Interviewer: How does a small helical binder cover a surface where exposed hydrophobic side chains sit beside charged ones and bare backbone groups? The target is a glutaredoxin domain-containing protein from Alteribacter.

Its sequence: MSSHQSPGMDVNGIPEQTLIVLPGCHKCAHAMRHLYKQGISFTAVTVFEEPHLLKQVPLDFRIEGMPLFYSNETYYPYKDIIQM

The starting minibinder, our first baseline: SPEVLRRYKRQFDEKIDRAPDGELRNLIAFKVSIQQLEDDGDDETLARALRRGARALAEIRALSSDPALVALAGGMFRLVIAENPRVRRLLRQ

Structure prediction before any mutation:
């Protein structure tokens, strides 16, 4: 019996180069400036716009807090973003 | 204590994983409020986080059937406020 998963509406997947942020977050602002200066494309999504996104994030990354950058099938917390 | 709050945050995130869909938005609002209360944001952001966190906690207390979640959220809110002098200052207003 084959899976009925659809890549276009993969609710278990986060789009490539998604930066999950929250309002008034200094680390989030710094991460965005850094990615911009490195020429790395991203789409910023506040956690309130897409609450189910956070539930898809593995726990070990979730407890690091925002920002979280999804790229290359993994998550980068703040300390890793600013080293990109 | 920062270590106690960190442990509570992990336990809270575990509760999010098992949360019914109808509770998810409120639990995330609480989680975000805790992070904003820990961050070195401006007074406006802290005040909004305080109001959002209190509202979310009240909803957890009113609607949750999980006494461990209720106790955990209450403890987290109390700890983050106790550990931030700027938040305590805002509460006096």
């Amino acid at each position: 019996m084959s899976s009925h998963q659809s890549p276009g509406m993969d609710v278990n997947g986060i789009p490539e180069q998604t930066l999950i942020v929250l309002p008034g977050c200094h680390k989030c602002a710094h991460a965005m400036r850094h990615l911009y200066k490195q020429g790395i494309s991203f789409t910023a999504v506040t956690v309130f716009e897409e609450p189910h996104l956070l539930k898809q994030v593995p726990l070990d990354f979730r407890i690091e807090g925002m920002p979280l950058f999804y790229s290359n099938e993994t998550y980068y917390p703040y300390k890793d973003i600013i080293q990109m | 204590s920062p270590e106690v709050l960190r442990r509570y945050k992990r336990q809270f995130d575990e509760k999010i994983d098992r949360a019914p869909d109808g509770e998810l938005r409120n639990l995330i609002a609480f989680k975000v409020s805790i992070q904003q209360l820990e961050d070195d944001g401006d007074d406006e952001t802290l005040a909004r986080a305080l109001r959002r966190g209190a509202r979310a906690l009240a909803e957890i207390r009113a609607l949750s059937s999980d006494p461990a979640l209720v106790a955990l959220a209450g403890g987290m809110f109390r700890l983050v406020i106790a550990e931030n002098p700027r938040v305590r200052r805002l509460l006096r207003q």

Designer: It must bury the hydrophobic groups while leaving polar ones with partners. Every structure and verdict here comes from computation, not measurement.

Interviewer: The first step is I16L, in the binder's first helix.

Designer: Ile16 only grazes target Lys55 and Arg62. The mutation is predicted to stabilize the complex and enters the baseline. Leucine rests against Lys55, perhaps fitting its hydrocarbon stem better, although binder Asp13 loses its polar bonds to Arg62.

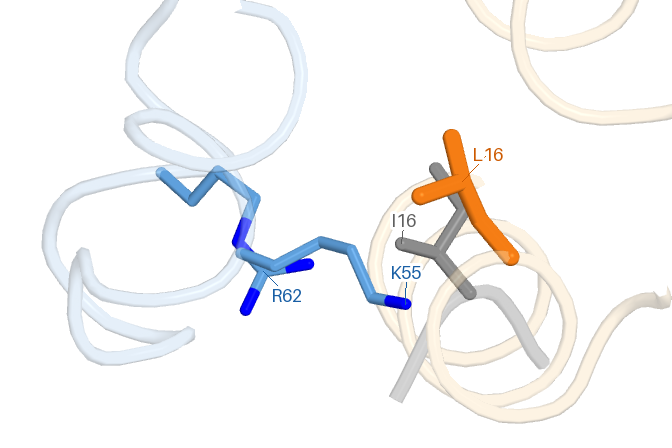
I16L near target Lys55 and Arg62, with the old side chain gray, the new orange and target residues blue. Each close-up shows one of several predicted models, with close polar atoms joined by dashes; the text follows the consensus of the predictions, so the two can differ.

Interviewer: What about K9L, in the same helix?

Designer: Lys9 brushes target Ile63. This variant is far less likely to bind, by the model. No reliable binding arrangement emerges, which so slight a contact doesn't explain.

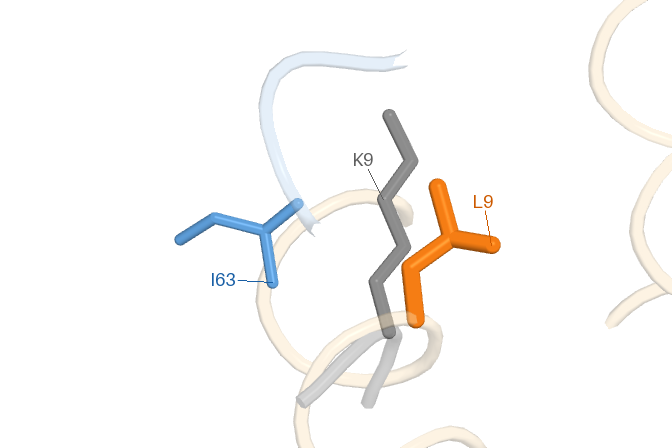
K9L near target Ile63.

Interviewer: And I28W, K31A and V32I together, in the second helix?

Designer: Ile28 contacts target Val47, Phe48 and Pro51; Lys31 meets Leu54 and Arg62; Val32 meets Leu22 and Phe48. The combination is predicted to be strongly deleterious. The binder has no dependable placement. Crowding or lost lysine contacts could be responsible, but the mutations can't be separated.

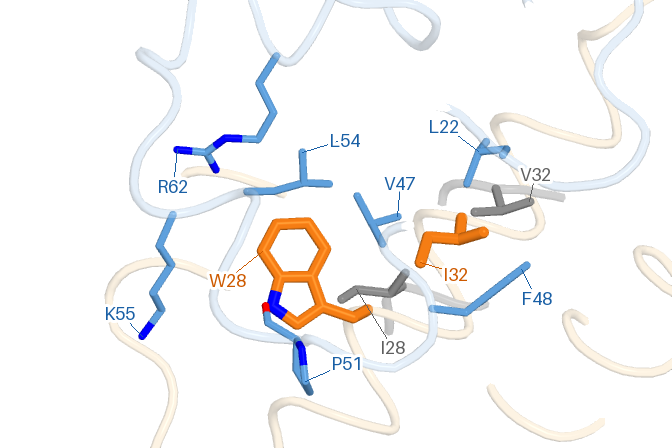
I28W and V32I among target Leu22, Val47, Phe48, Pro51 and Leu54.

Interviewer: What does D17Q do?

Designer: Asp17, in the first helix, forms a salt bridge with target Arg62. The variant is expected to be a weaker binder. Glutamine hydrogen-bonds to Arg62 and target Lys55, but neutral bonds apparently don't replace the charge pair.

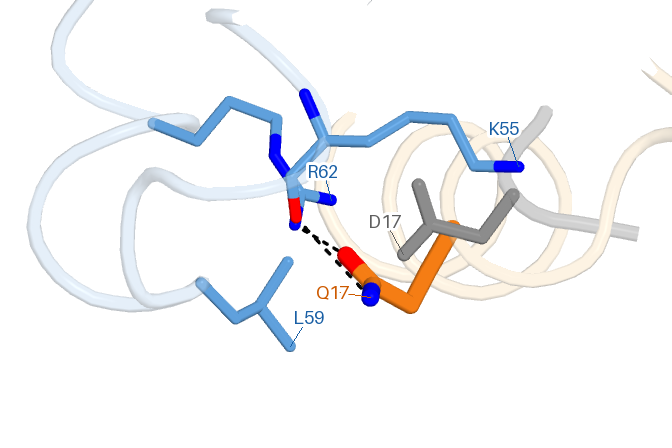
D17Q beside target Lys55, Leu59 and Arg62.

Interviewer: How about L24F?

Designer: Leu24, in the second helix, lies against target Pro51, His52 and Lys55. Phenylalanine is predicted to destabilize the complex greatly. It keeps only Lys55, suggesting that a flat ring fits here poorly.

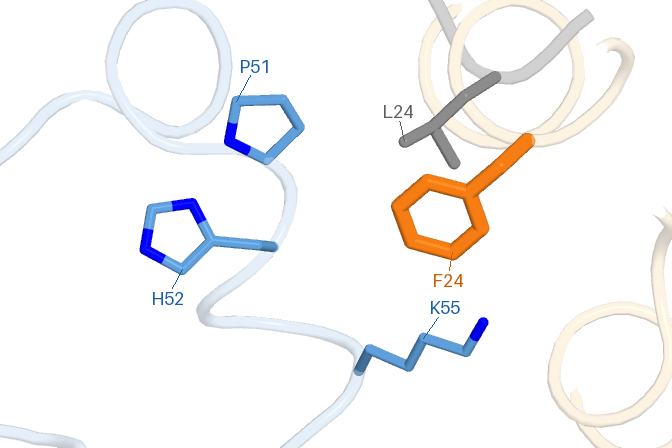
L24F beside target Pro51, His52 and Lys55.

Interviewer: And D13L, in the first helix?

Designer: Asp13 leans on target Arg62. The mutation is predicted to be deleterious. Leucine also reaches target Leu59 and Ile63, but binder Leu16 leaves Lys55. Removing a negative charge beside arginine probably outweighs the added packing.

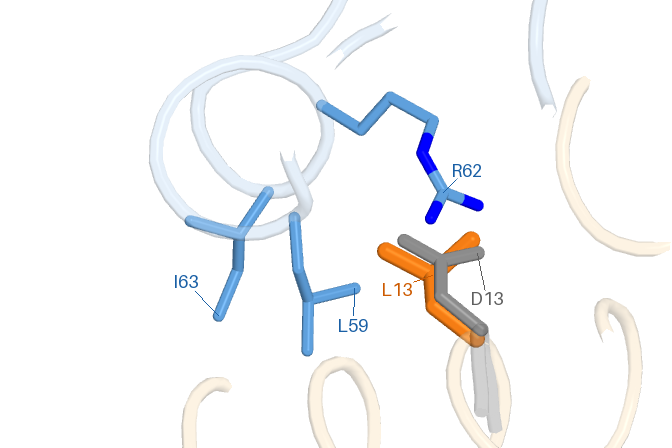
D13L near target Leu59, Arg62 and Ile63.

Interviewer: What happens with V32G?

Designer: Val32 sits against target Leu22 and Phe48. By the model, the variant is more likely to bind, and it becomes the baseline. Glycine scarcely touches them, yet binder Asp13 regains its salt bridge and backbone hydrogen bond with Arg62. Removing bulk may let the helices settle better.

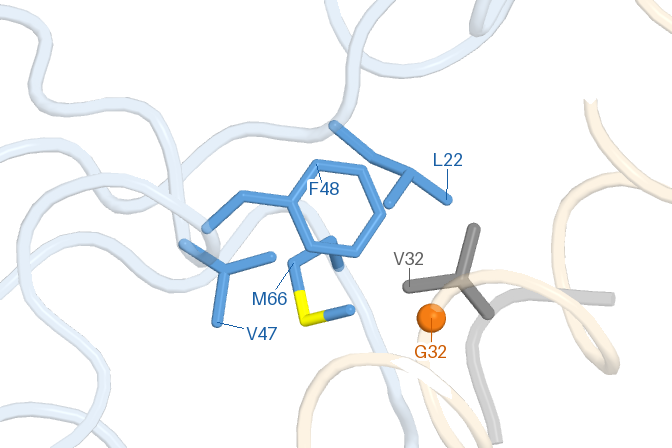
V32G facing target Leu22, Val47, Phe48 and Met66.

Interviewer: Take R10Q, D17E and R52K together.

Designer: Arg10 pairs with target Asp60 and touches Leu59 and Ile63. Asp17 pairs with target Arg62, and Arg52, in the third helix, lies on target Phe48. We expect a much weaker binder. The model finds no convincing complex. Losing Arg10's charge is plausible as a cause, but isn't isolated.

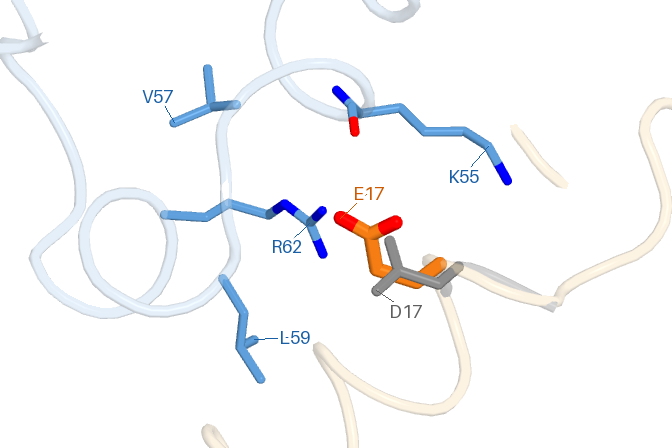
D17E, overlaid on the earlier design's pose, near target Lys55, Leu59 and Arg62.

Interviewer: What of I28F, K31W and G32V?

Designer: Ile28 touches target Pro51 and Leu54, Lys31 touches Leu54 and Arg62, and Gly32 skims Leu22, Phe48 and Met66. Together the mutations are predicted to be highly deleterious. Both rings keep the old contacts, tryptophan adds Met66, and valine presses on Leu22 and Phe48. But binder Asp13 loses its salt bridge and Arg25 its bond to Phe48's backbone. The combined bulk may displace the binder.

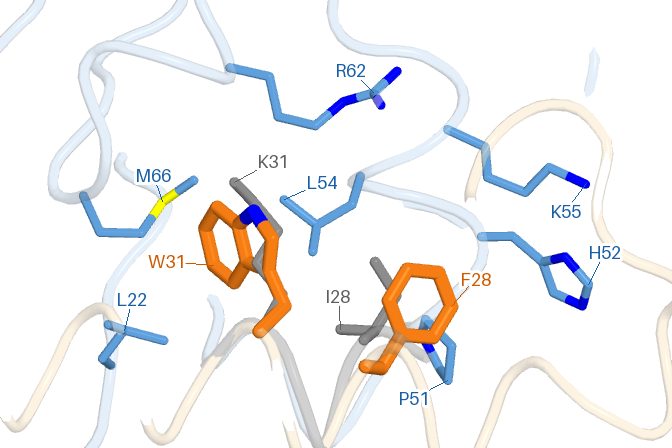
I28F and K31W near target Pro51, Leu54, Arg62 and Met66.

Interviewer: And G41N, in the loop after the second helix?

Designer: Gly41 makes glancing contact with target Gly24 and His26. Asparagine is predicted to be beneficial and joins the baseline. It hydrogen-bonds to His26's backbone, while binder Asp39 pairs with target Lys27 and binder Thr45 meets Gly24. The amide probably anchors the loop.

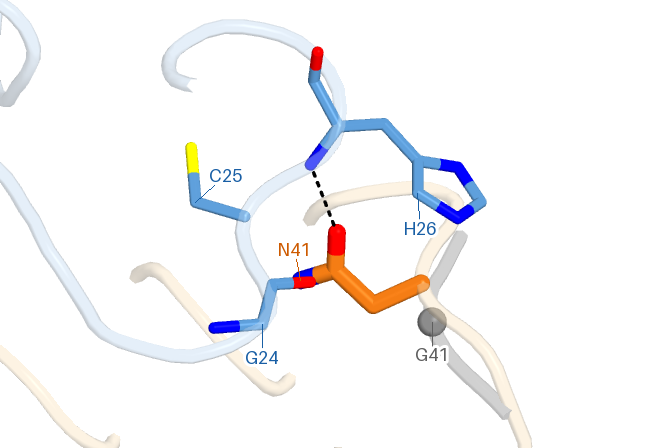
G41N beside target Gly24, Cys25 and His26.

Interviewer: What does A29I bring?

Designer: Ala29, in the second helix, hardly reaches target Phe48. The mutation is predicted to be neutral, so it isn't kept. Isoleucine packs against the ring, but binder Arg10, Leu24 and Ile28 each lose some contact, perhaps cancelling the gain.

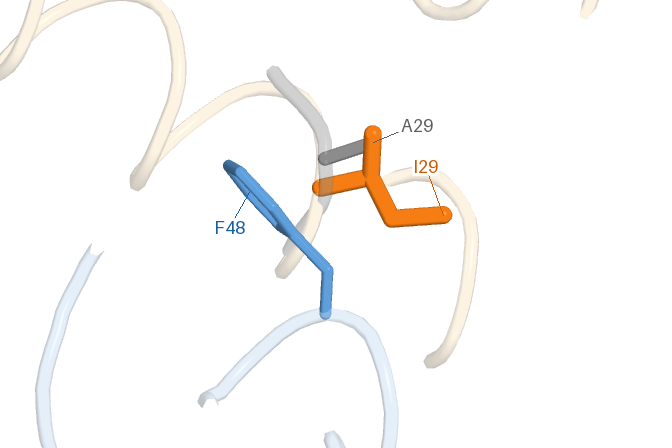
A29I beside target Phe48.

Interviewer: And Q11R, in the first helix?

Designer: Gln11 has no lasting target contact. Predicted binding is essentially unchanged, and the baseline stands. Arginine finds no partner either, presumably explaining the indifference.

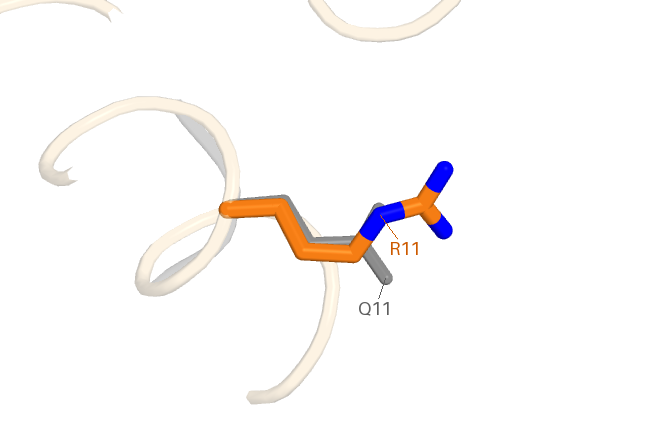
Q11R, with no target residue close enough to draw.

Interviewer: How does T45V fare?

Designer: Thr45, in the third helix, rests on target Gly24. Valine is predicted to destabilize the complex severely. It barely reaches Gly24, and binder Asp13 and Lys31 lose interactions with Arg62. The two side chains have similar shapes, so threonine's hydroxyl probably matters beside this exposed backbone.

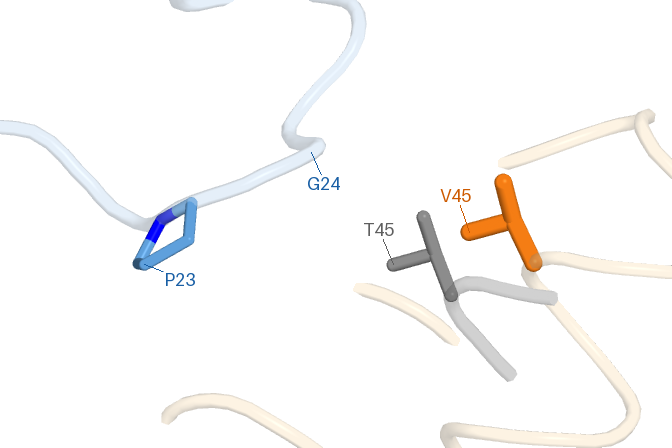
T45V near target Pro23 and Gly24.

Interviewer: What about S33Y, in the second helix?

Designer: Ser33 just brushes target Phe48. The model makes this variant less likely to bind. Tyrosine packs on Phe48, but binder Leu24 loses Pro51 and His52, and Leu16 loses Lys55. The ring may lever the binder aside.

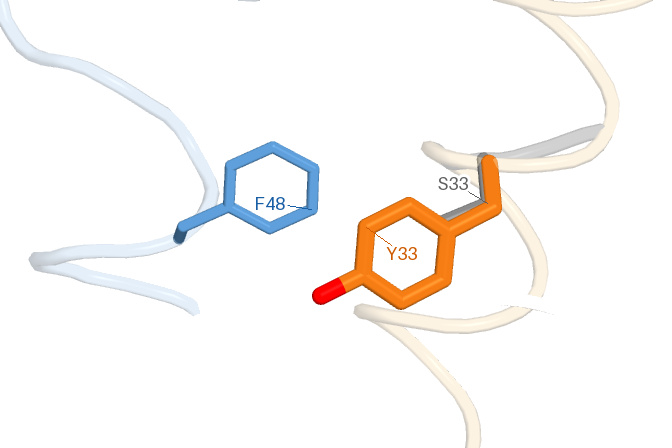
S33Y beside target Phe48.

Interviewer: And I28V, A29I and Q36N, all in that helix?

Designer: Ile28 contacts target Val47, Pro51 and Leu54, and Ala29 grazes Phe48. Gln36 touches target Leu22 and Phe48 and hydrogen-bonds to Pro23's backbone. The result is expected to be a stronger binder and becomes the baseline. Valine keeps the old contacts, isoleucine covers Phe48, and asparagine retains Leu22 and Pro23. Binder Thr45 now bonds to Gly24's backbone, though Asp13's salt bridge goes. Since A29I alone is neutral, the shorter neighbors may make room for it, but neither can be credited individually.

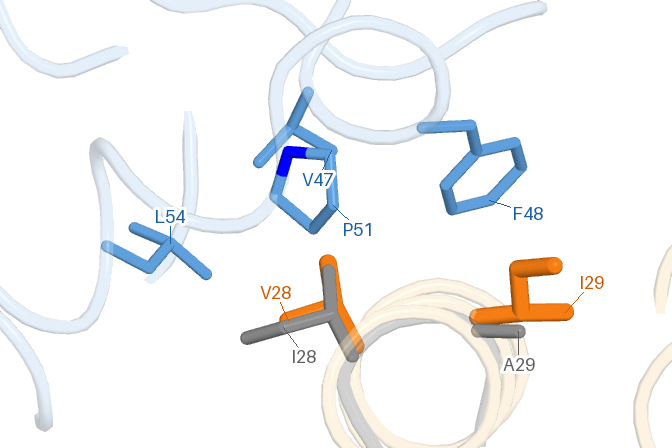
I28V and A29I against target Val47, Phe48, Pro51 and Leu54.

Interviewer: What happens with D21E, I29A and D40V?

Designer: Asp21, in the second helix, has no steady target contact. Ile29 covers target Phe48, and the loop's Asp40 skims target His26. The set is predicted to be deleterious. Glutamate remains unpartnered, alanine largely releases Phe48, and valine meets His26. Binder Asn41 and Thr45 lose their bonds to the target backbone, a likely cost that can't be assigned to one mutation.

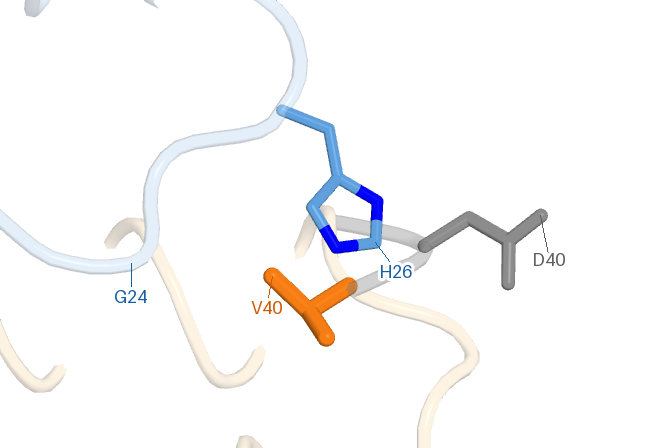
D40V near target Gly24 and His26.

Interviewer: Which design comes out best overall?

Designer: The one carrying I16L, I28V, A29I, V32G, Q36N and G41N. Its modelled interface is confident, and it is predicted to be a far stronger binder than the start.

Its sequence: SPEVLRRYKRQFDEKLDRAPDGELRNLVIFKGSIQNLEDDNDDETLARALRRGARALAEIRALSSDPALVALAGGMFRLVIAENPRVRRLLRQ

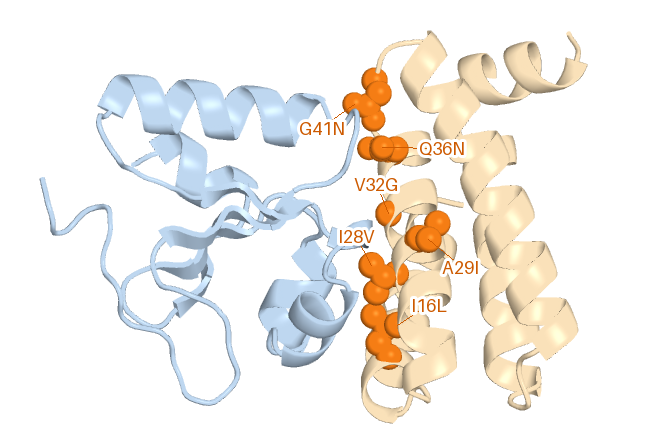
The final complex, with the target pale blue, the binder pale orange and side chains that differ from the start as orange spheres.

Interviewer: So what does this target want?

Designer: The predictions favor charge pairing from the first helix: Arg10 with target Asp60, and Asp17, supported by Asp13, with target Arg62. They favor modest aliphatic side chains, the binder's Leu24, Val28 and Ile29, over the target patch spanning Val47 to Lys55, with glycine leaving room at binder position 32 and Arg52 also covering Phe48.

Exposed target backbone suits polar partners: Arg25 for Phe48, Lys31 for Arg62, Gln35 for Met66, Asn36 for Pro23, Asn41 for His26 and Thr45 for Gly24. Binder Asp39 adds a salt bridge to target Lys27.

The predictions disfavor adding aromatic bulk along the second helix, neutralizing the aspartates beside Arg62, removing Thr45's hydroxyl and replacing Lys9 with leucine. A new contact is worth judging by what it costs the rest of the interface.